User: The target is a bacterial anti-sigma factor antagonist: MKITIENGKETVINLSGQLDTLTSIDLEKEITPILQGEAQTVVLNGAELTYISSAGLRLLLTLQKGMKSKGGSFRLKNIQNEIMEILNITGFSHILTIE

The starting binder is a nanobody, numbered sequentially along its chain: QVQLQESGGGLVQPGGSLRLSCAASGFTSDLLAMSWVRQAPGEGREWVSRIDIIIDRTYYADSVKGRFTIARDNVKNTLYLLMDSLKSDDTAVYYCARLVVLPGRNKYRDYWGQGTQVTVSS

Here is the predicted structure of the unmutated complex.
Amino acid sequence: MKITIENGKETVINLSGQLDTLTSIDLEKEITPILQGEAQTVVLNGAELTYISSAGLRLLLTLQKGMKSKGGSFRLKNIQNEIMEILNITGFSHILTIE
Amino acid sequence: QVQLQESGGGLVQPGGSLRLSCAASGFTSDLLAMSWVRQAPGEGREWVSRIDIIIDRTYYADSVKGRFTIARDNVKNTLYLLMDSLKSDDTAVYYCARLVVLPGRNKYRDYWGQGTQVTVSS
């Protein structure tokens, strides 16, 4: 899996490939400084995200809670239909902003 | 082999209480949700209560709000339904269900127990 972080007015996390148990460890390392830092708006771009495990879903919750706790915002964009179905049946669509 | 086993059903008078249990074994896949669903004779299945595991939210059908409580014991790997103020309309077979994610693909699967009968009758 490839992770690309773009810093600017918004911090954009671009995910490509599969977010499984092992690659979630890599994503956690990348999001920790974002949550501890000055970023106020984070967007996760899922245009090339093809799989998400429960470990990956827990990181989405970590991002949501962490950004909210520091007064910022987190949203997702370009989520593929198969991933969107998982977000719906897990209840994440009730708590996430998805474009 | 995965298995869900409900217990705790029985015959109870209106206004009475029951606690249903659902013991789970053999599950190794990631758990997304746990549910209670009931089916009255000659009717379709009716959703009763649900826990979304990852976001940790509980939900109840309007017909049972304030009377039923869903709970879980992670040590015993058991789901409960605490039913108070039972009415004749609550007569049904009660099933527990688990929603899991299958490894390696964005596929999910429901597993269902065999059901336990609850009969509310004077």

Model: Every structure and binding outcome here is a prediction, and none comes from measurement.

User: Do Ile55 to Asn and Leu99 to Met make this binder stickier to the target?

Model: No, it is predicted to be far less sticky. In the starting binder, Ile55 in CDR2 rests against target Gly91, Phe92 and Ile95, while Leu99 in CDR3 meets target Ile89. The variant has no reliable docked position. Polar asparagine may suit that greasy patch poorly, though methionine could share the blame. The start remains the working design.

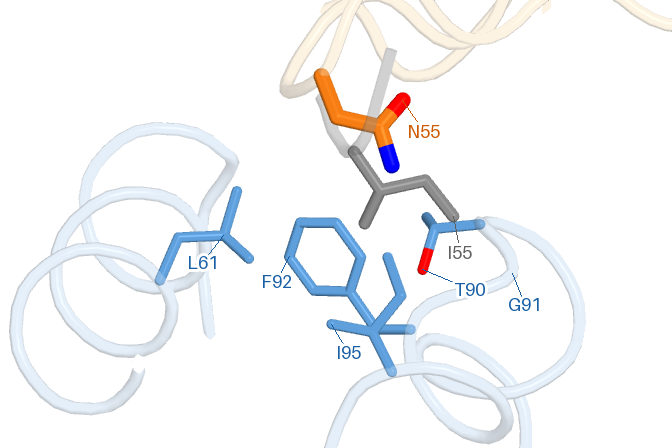
Binder Ile55 to Asn, with the old side chain gray, the new one orange, and target residues including Gly91, Phe92 and Ile95 blue. Throughout, dashed lines are the polar contacts of just the one model drawn; only those that persist from model to model count as bonds in the text.

User: Describe or two the binding consequence of Ile54 to Leu with Ile55 to Phe.

Model: Steep decline, as modelled. Binder Ile54, also in CDR2, normally nestles among target Ser54, Leu57, Arg58 and Phe92. Both replacements are hydrophobic, yet no convincing complex forms, suggesting that shape matters as well as greasiness. Neither is kept.

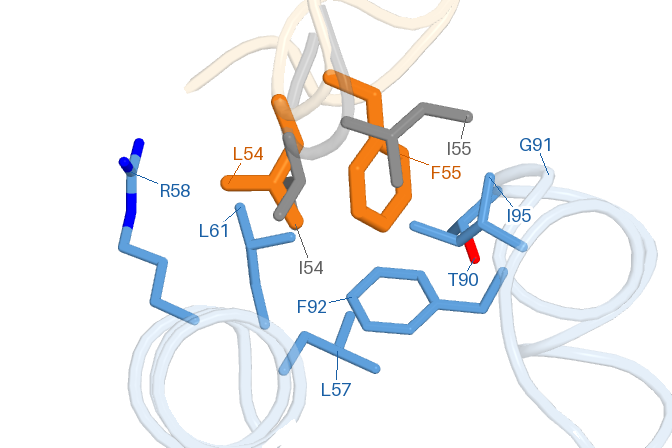
Binder Ile54 to Leu and Ile55 to Phe, near target Leu57, Arg58, Phe92 and Ile95.

User: Could Arg109 to Lys and Asp110 to Tyr give the binder a tighter hold?

Model: Yes, a tighter predicted hold. Neither CDR3 position touches the target consistently, before or after. Nearby, however, binder Arg105 gains packing against target Tyr51, and binder Asn106 against target Ile86. The benefit may come indirectly, through the loop's shape. Both mutations enter the working design.

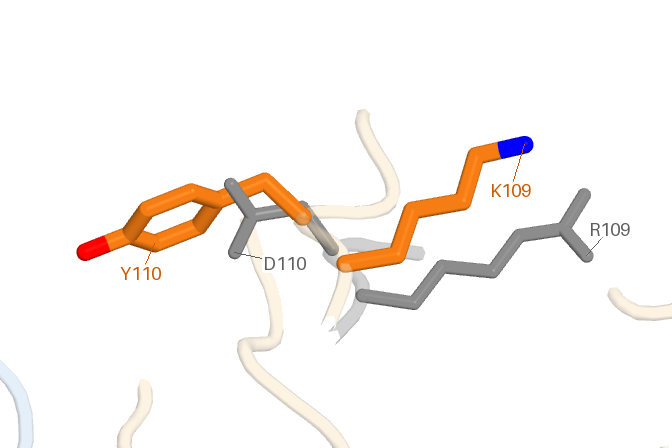
Binder Arg109 to Lys and Asp110 to Tyr, with no target residue near enough to draw.

User: Is the effect of Asp52 to Asn plus Arg105 to Lys on affinity positive, negative, or null?

Model: Negative, by prediction. In CDR2, Asn52 keeps the aspartate's contact with target Thr90, adds a hydrogen bond to its backbone and reaches target Phe92. But Lys105 loses the arginine's hydrogen bond to target Thr50 and its packing against Tyr51. The binder also shifts, trading other contacts, so the cause is hard to place. The pair is dropped.

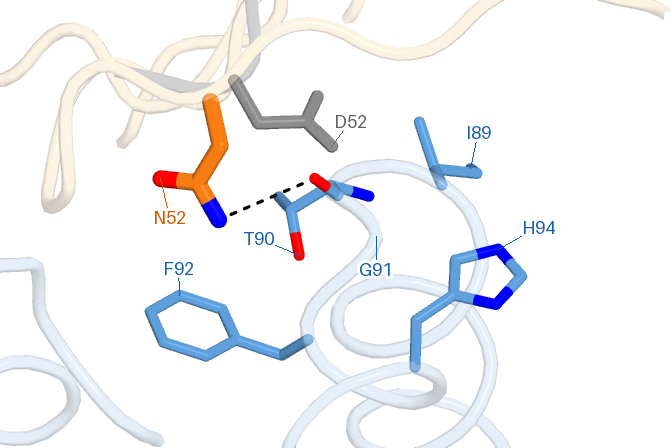
Binder Asp52 to Asn, beside target Ile89, Thr90 and Phe92.

User: Do Asp30 to Gly and Leu31 to Asp make the binder stickier?

Model: No, less sticky in the model. Glycine removes the hydrogen bond from CDR1's Asp30 to target Ser54, while binder position 31 makes no lasting contact either way. CDR3 contacts change too, with Tyr108 losing its hydrogen bond to target Glu85. Those lost bonds plausibly contribute, and the working design stands.

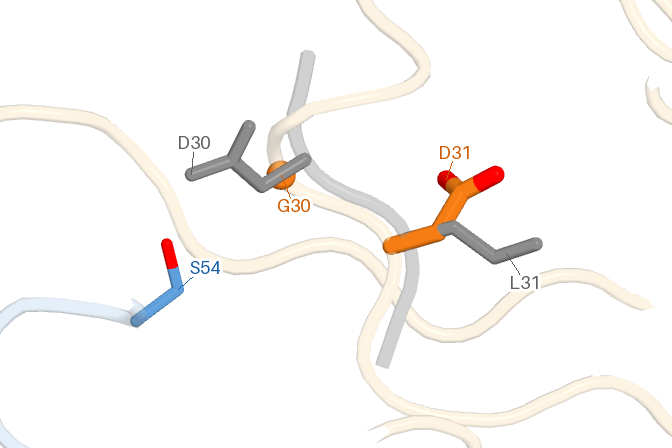
Binder Asp30 to Gly and Leu31 to Asp, with target Ser54.

User: Describe the binding consequence of Asn106 to Gly.

Model: Decline, as predicted. Binder Asn106 hydrogen-bonds to the backbone of target Thr50 and lies against Tyr51 and Ile86. Glycine loses the bond and only grazes those two side chains. This step changes a single residue, so it argues for keeping the asparagine, probably as an anchor for CDR3.

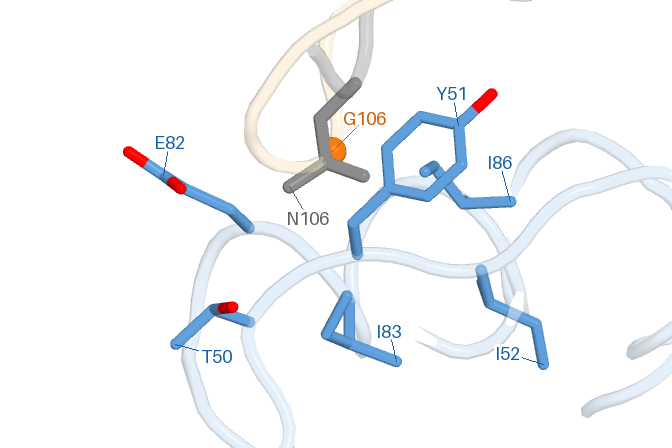
Binder Asn106 to Gly, among target Thr50, Tyr51, Ile52, Glu82 and Ile86.

User: Could Asp52 to Asn with Ile55 to Leu tighten the hold?

Model: No, the expected hold is far looser. Binder Asp52 and Ile55 normally cover target Thr90, Gly91, Phe92 and Ile95, but this variant cannot be placed with confidence. Asn52 still docks in its earlier pairing, which casts suspicion on leucine's different branching without isolating it. Both mutations are left behind.

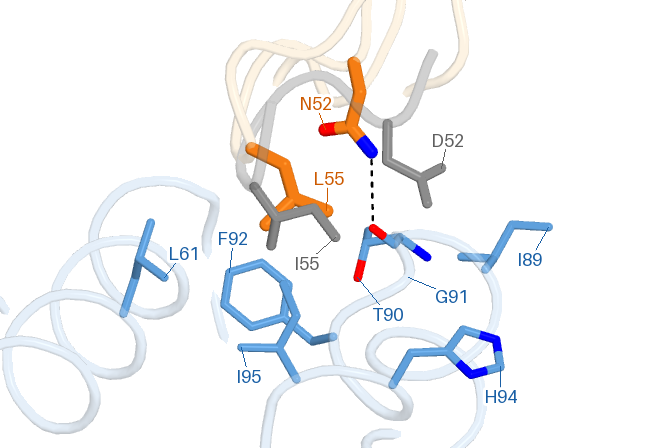
Binder Asp52 to Asn and Ile55 to Leu, facing target Thr90, Gly91, Phe92 and Ile95.

User: Is the effect of Val101 to Leu on affinity positive, negative, or null?

Model: Positive, as computed. Valine in CDR3 only brushes target Ser54, whereas leucine, one carbon longer, settles against target Ser53. Binder Asn106 also gains a hydrogen bond to the backbone of target Ile52. These gains seem to outweigh the packing that binder Arg105 and Tyr108 lose against target Tyr51 and Ile86, respectively. Leu101 joins the working design.

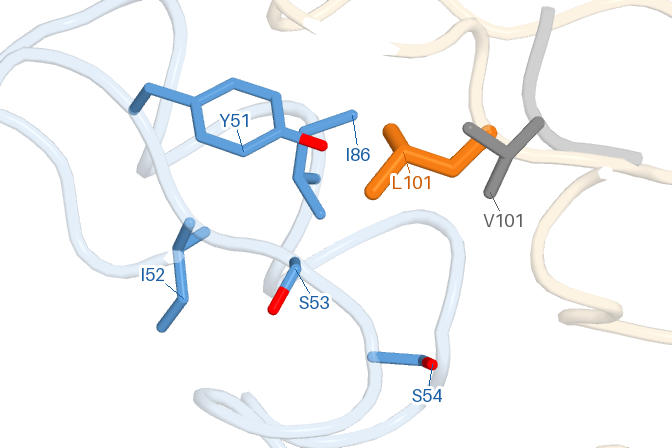
Binder Val101 to Leu, near target Ile52, Ser53, Ser54 and Ile86.

User: Do Asp30 to Gly and Ile54 to Thr make the binder stickier?

Model: No, much less sticky by prediction, with no dependable binding arrangement. Glycine cannot make Asp30's hydrogen bonds to the side chain and backbone of target Ser54. Threonine offers a smaller, more polar group where isoleucine meets target Leu57 and Phe92. Either loss could matter, and neither mutation is kept.

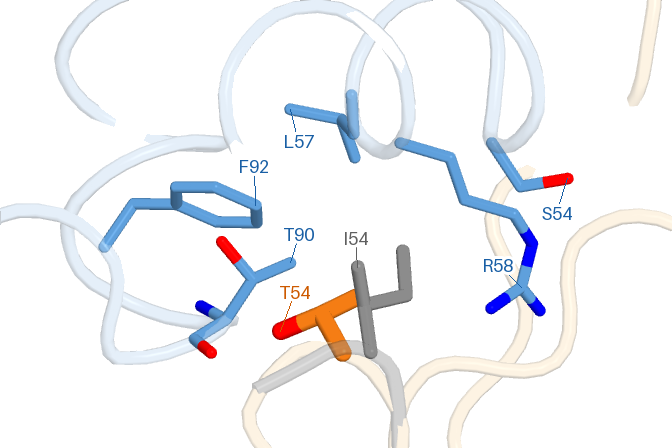
Binder Ile54 to Thr, overlaid on the earlier design's pose, with target Ser54, Leu57, Arg58 and Phe92.

User: What is the binding consequence of Arg105 to Glu?

Model: None, or nearly so, in the prediction. Binder Arg105 now only skims target Tyr51, and glutamate does likewise. Tolerating a charge reversal suggests that this side chain contributes little here. The working design keeps arginine.

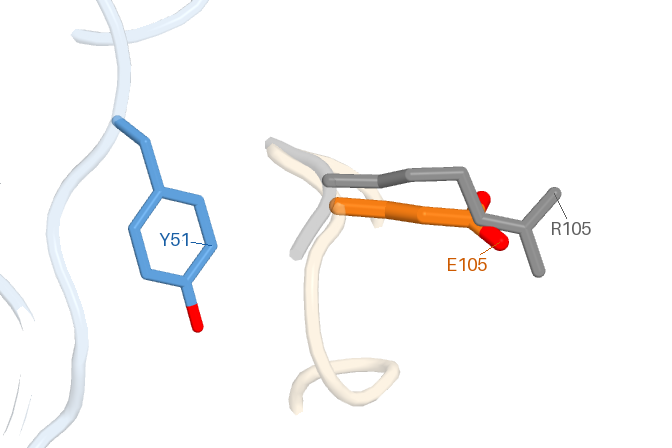
Binder Arg105 to Glu, beside target Tyr51.

User: Could Ile54 to Leu and Lys107 to Arg give a tighter hold?

Model: No, a looser modelled hold. Leucine meets the same target residues as isoleucine: Ser54, Leu57, Arg58 and Phe92. In CDR3, Lys107 lightly touches target Glu82 and Ile86, while arginine makes no persistent contact. Such small differences do not clearly explain the decline. The pair is set aside.

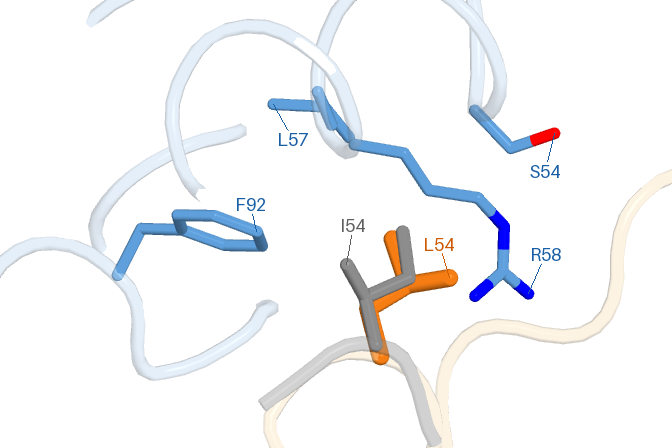
Binder Ile54 to Leu, among target Ser54, Leu57, Arg58 and Phe92.

User: Is Ile54 to Asp positive, negative, or null for affinity?

Model: Strongly negative, by prediction. Isoleucine's packing gives way to a complex with no trustworthy geometry. Although target Arg58 might seem a partner for aspartate, burying a charge beside target Leu57 and Phe92 probably costs too much, and hydrophobic surface is lost as well. Ile54 stays.

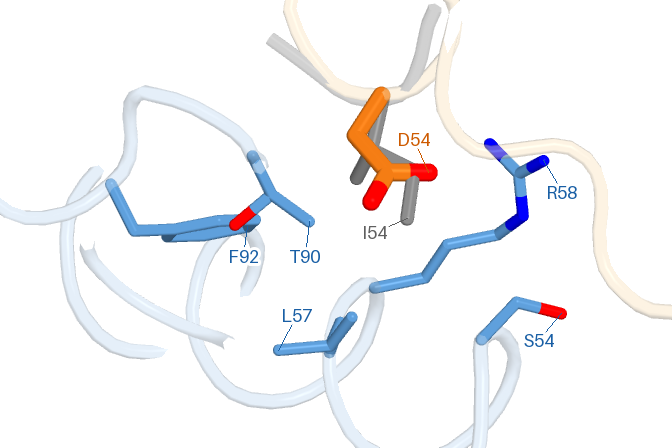
Binder Ile54 to Asp, overlaid on the earlier design's pose, with target Leu57, Arg58 and Phe92.

User: Does Gly104 to Ser make the binder stickier?

Model: No, about equally sticky in the model. Either residue at this CDR3 position makes only glancing contact with target Tyr51, so the added hydroxyl apparently finds little to do. Glycine is retained.

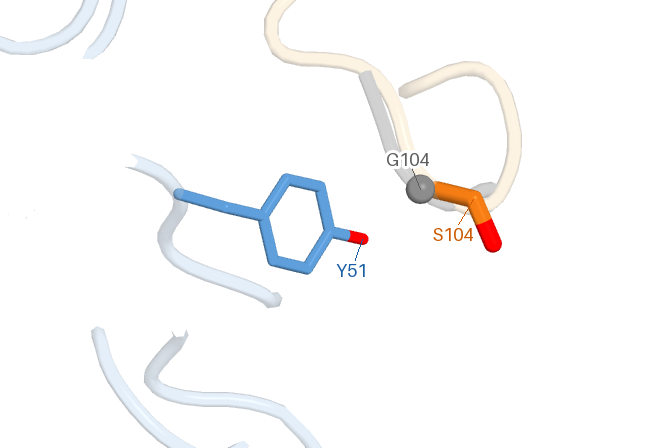
Binder Gly104 to Ser, next to target Tyr51.

User: Briefly, what is the binding consequence of Arg50 to Trp with Ile54 to Met?

Model: A large predicted decline. Arg50 in CDR2 donates a hydrogen bond to the backbone of target Ile89, which bulky tryptophan may not reproduce. Flexible methionine may also fit against target Leu57 and Phe92 less well than isoleucine. With no credible docking, the two effects cannot be separated, and both mutations are dropped.

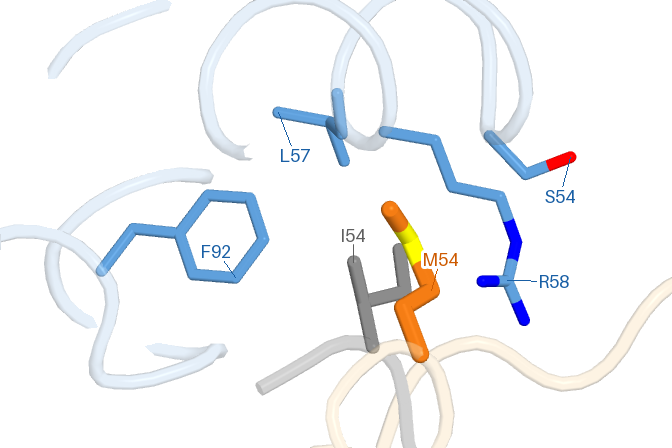
Binder Ile54 to Met, near target Ser54, Leu57, Arg58 and Phe92.

User: Could Leu32 to Phe and Asn106 to Arg tighten the hold?

Model: No, the computed hold is much looser. In CDR1, Phe32 keeps leucine's contact with target Thr90 and adds Ser54 and Leu57. Arg106 still meets target Tyr51, but loses asparagine's hydrogen bonds to the Thr50 and Ile52 backbone and its contact with Glu82. Binder Leu101 and Tyr108 lose interactions too. Losing the asparagine anchor would fit the earlier glycine result, though phenylalanine may contribute. The working design is unchanged.

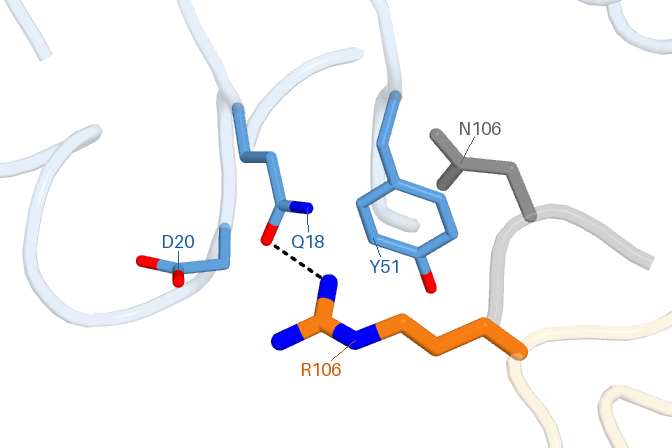
Binder Asn106 to Arg, with the old binder overlaid on the new pose, near target Gln18, Asp20 and Tyr51.

User: Is the effect of Leu32 to Ile plus Arg105 to Lys on affinity positive, negative, or null?

Model: Positive, as predicted. Like their predecessors, Ile32 leans on target Thr90 and Lys105 grazes target Tyr51. New hydrogen bonds appear elsewhere, from the backbone of binder Gly104 to target Tyr51 and from binder Asn106 to target Glu82. CDR3 may be seated better, though neither mutation can take the credit alone. Both are carried forward.

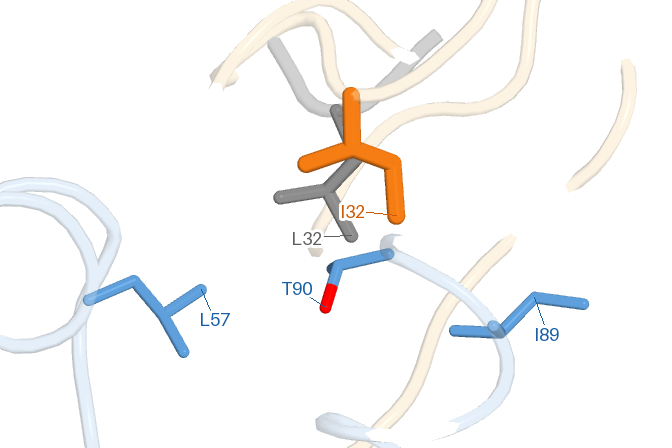
Binder Leu32 to Ile, with target Leu57, Ile89 and Thr90.

User: Which design comes out best overall?

Model: The one combining Leu32 to Ile, Val101 to Leu, Arg105 to Lys, Arg109 to Lys and Asp110 to Tyr. It is predicted to bind far better than the start, with a confidently modelled interface.

Its sequence is: QVQLQESGGGLVQPGGSLRLSCAASGFTSDLIAMSWVRQAPGEGREWVSRIDIIIDRTYYADSVKGRFTIARDNVKNTLYLLMDSLKSDDTAVYYCARLVLLPGKNKYKYYWGQGTQVTVSS

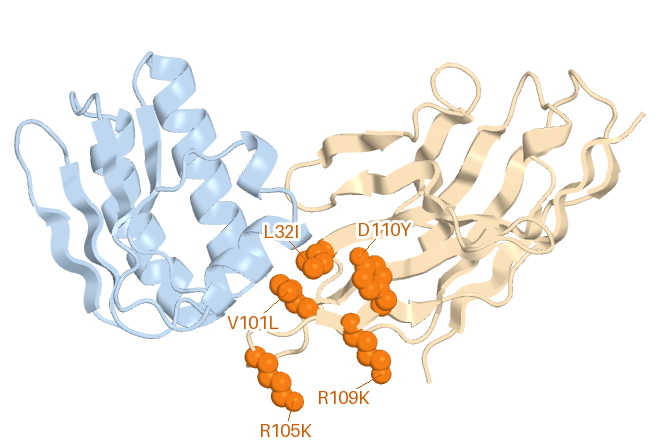
The whole final complex, with the target pale blue, the binder pale orange and side chains that differ from the start as orange spheres.

User: What does this target want from a binder?

Model: The predictions favor isoleucines at binder positions 54 and 55, against the hydrophobic patch around target Leu57, Phe92 and Ile95. Every variant replacing either fares worse, although only Ile54 to Asp is tested alone. Around them, aliphatic side chains appear suitable: Ile32 on target Thr90, Leu99 on target Ile89, and Leu101, which ends up against target Ser54 and Ile86.

They also favor asparagine at binder position 106, bonding to target Glu82 and the backbone of Thr50 and Ile52. Further hydrogen bonds link binder Asp30, Arg50 and Tyr108 to target Ser54, the Ile89 backbone and Glu85, respectively. Binder positions 104 and 105 look more tolerant, and the Lys109 and Tyr110 pair seems to help indirectly.

The predictions argue against a negative charge at binder position 54, glycine or probably arginine at 106, and assuming that another hydrophobic residue can stand in for either CDR2 isoleucine.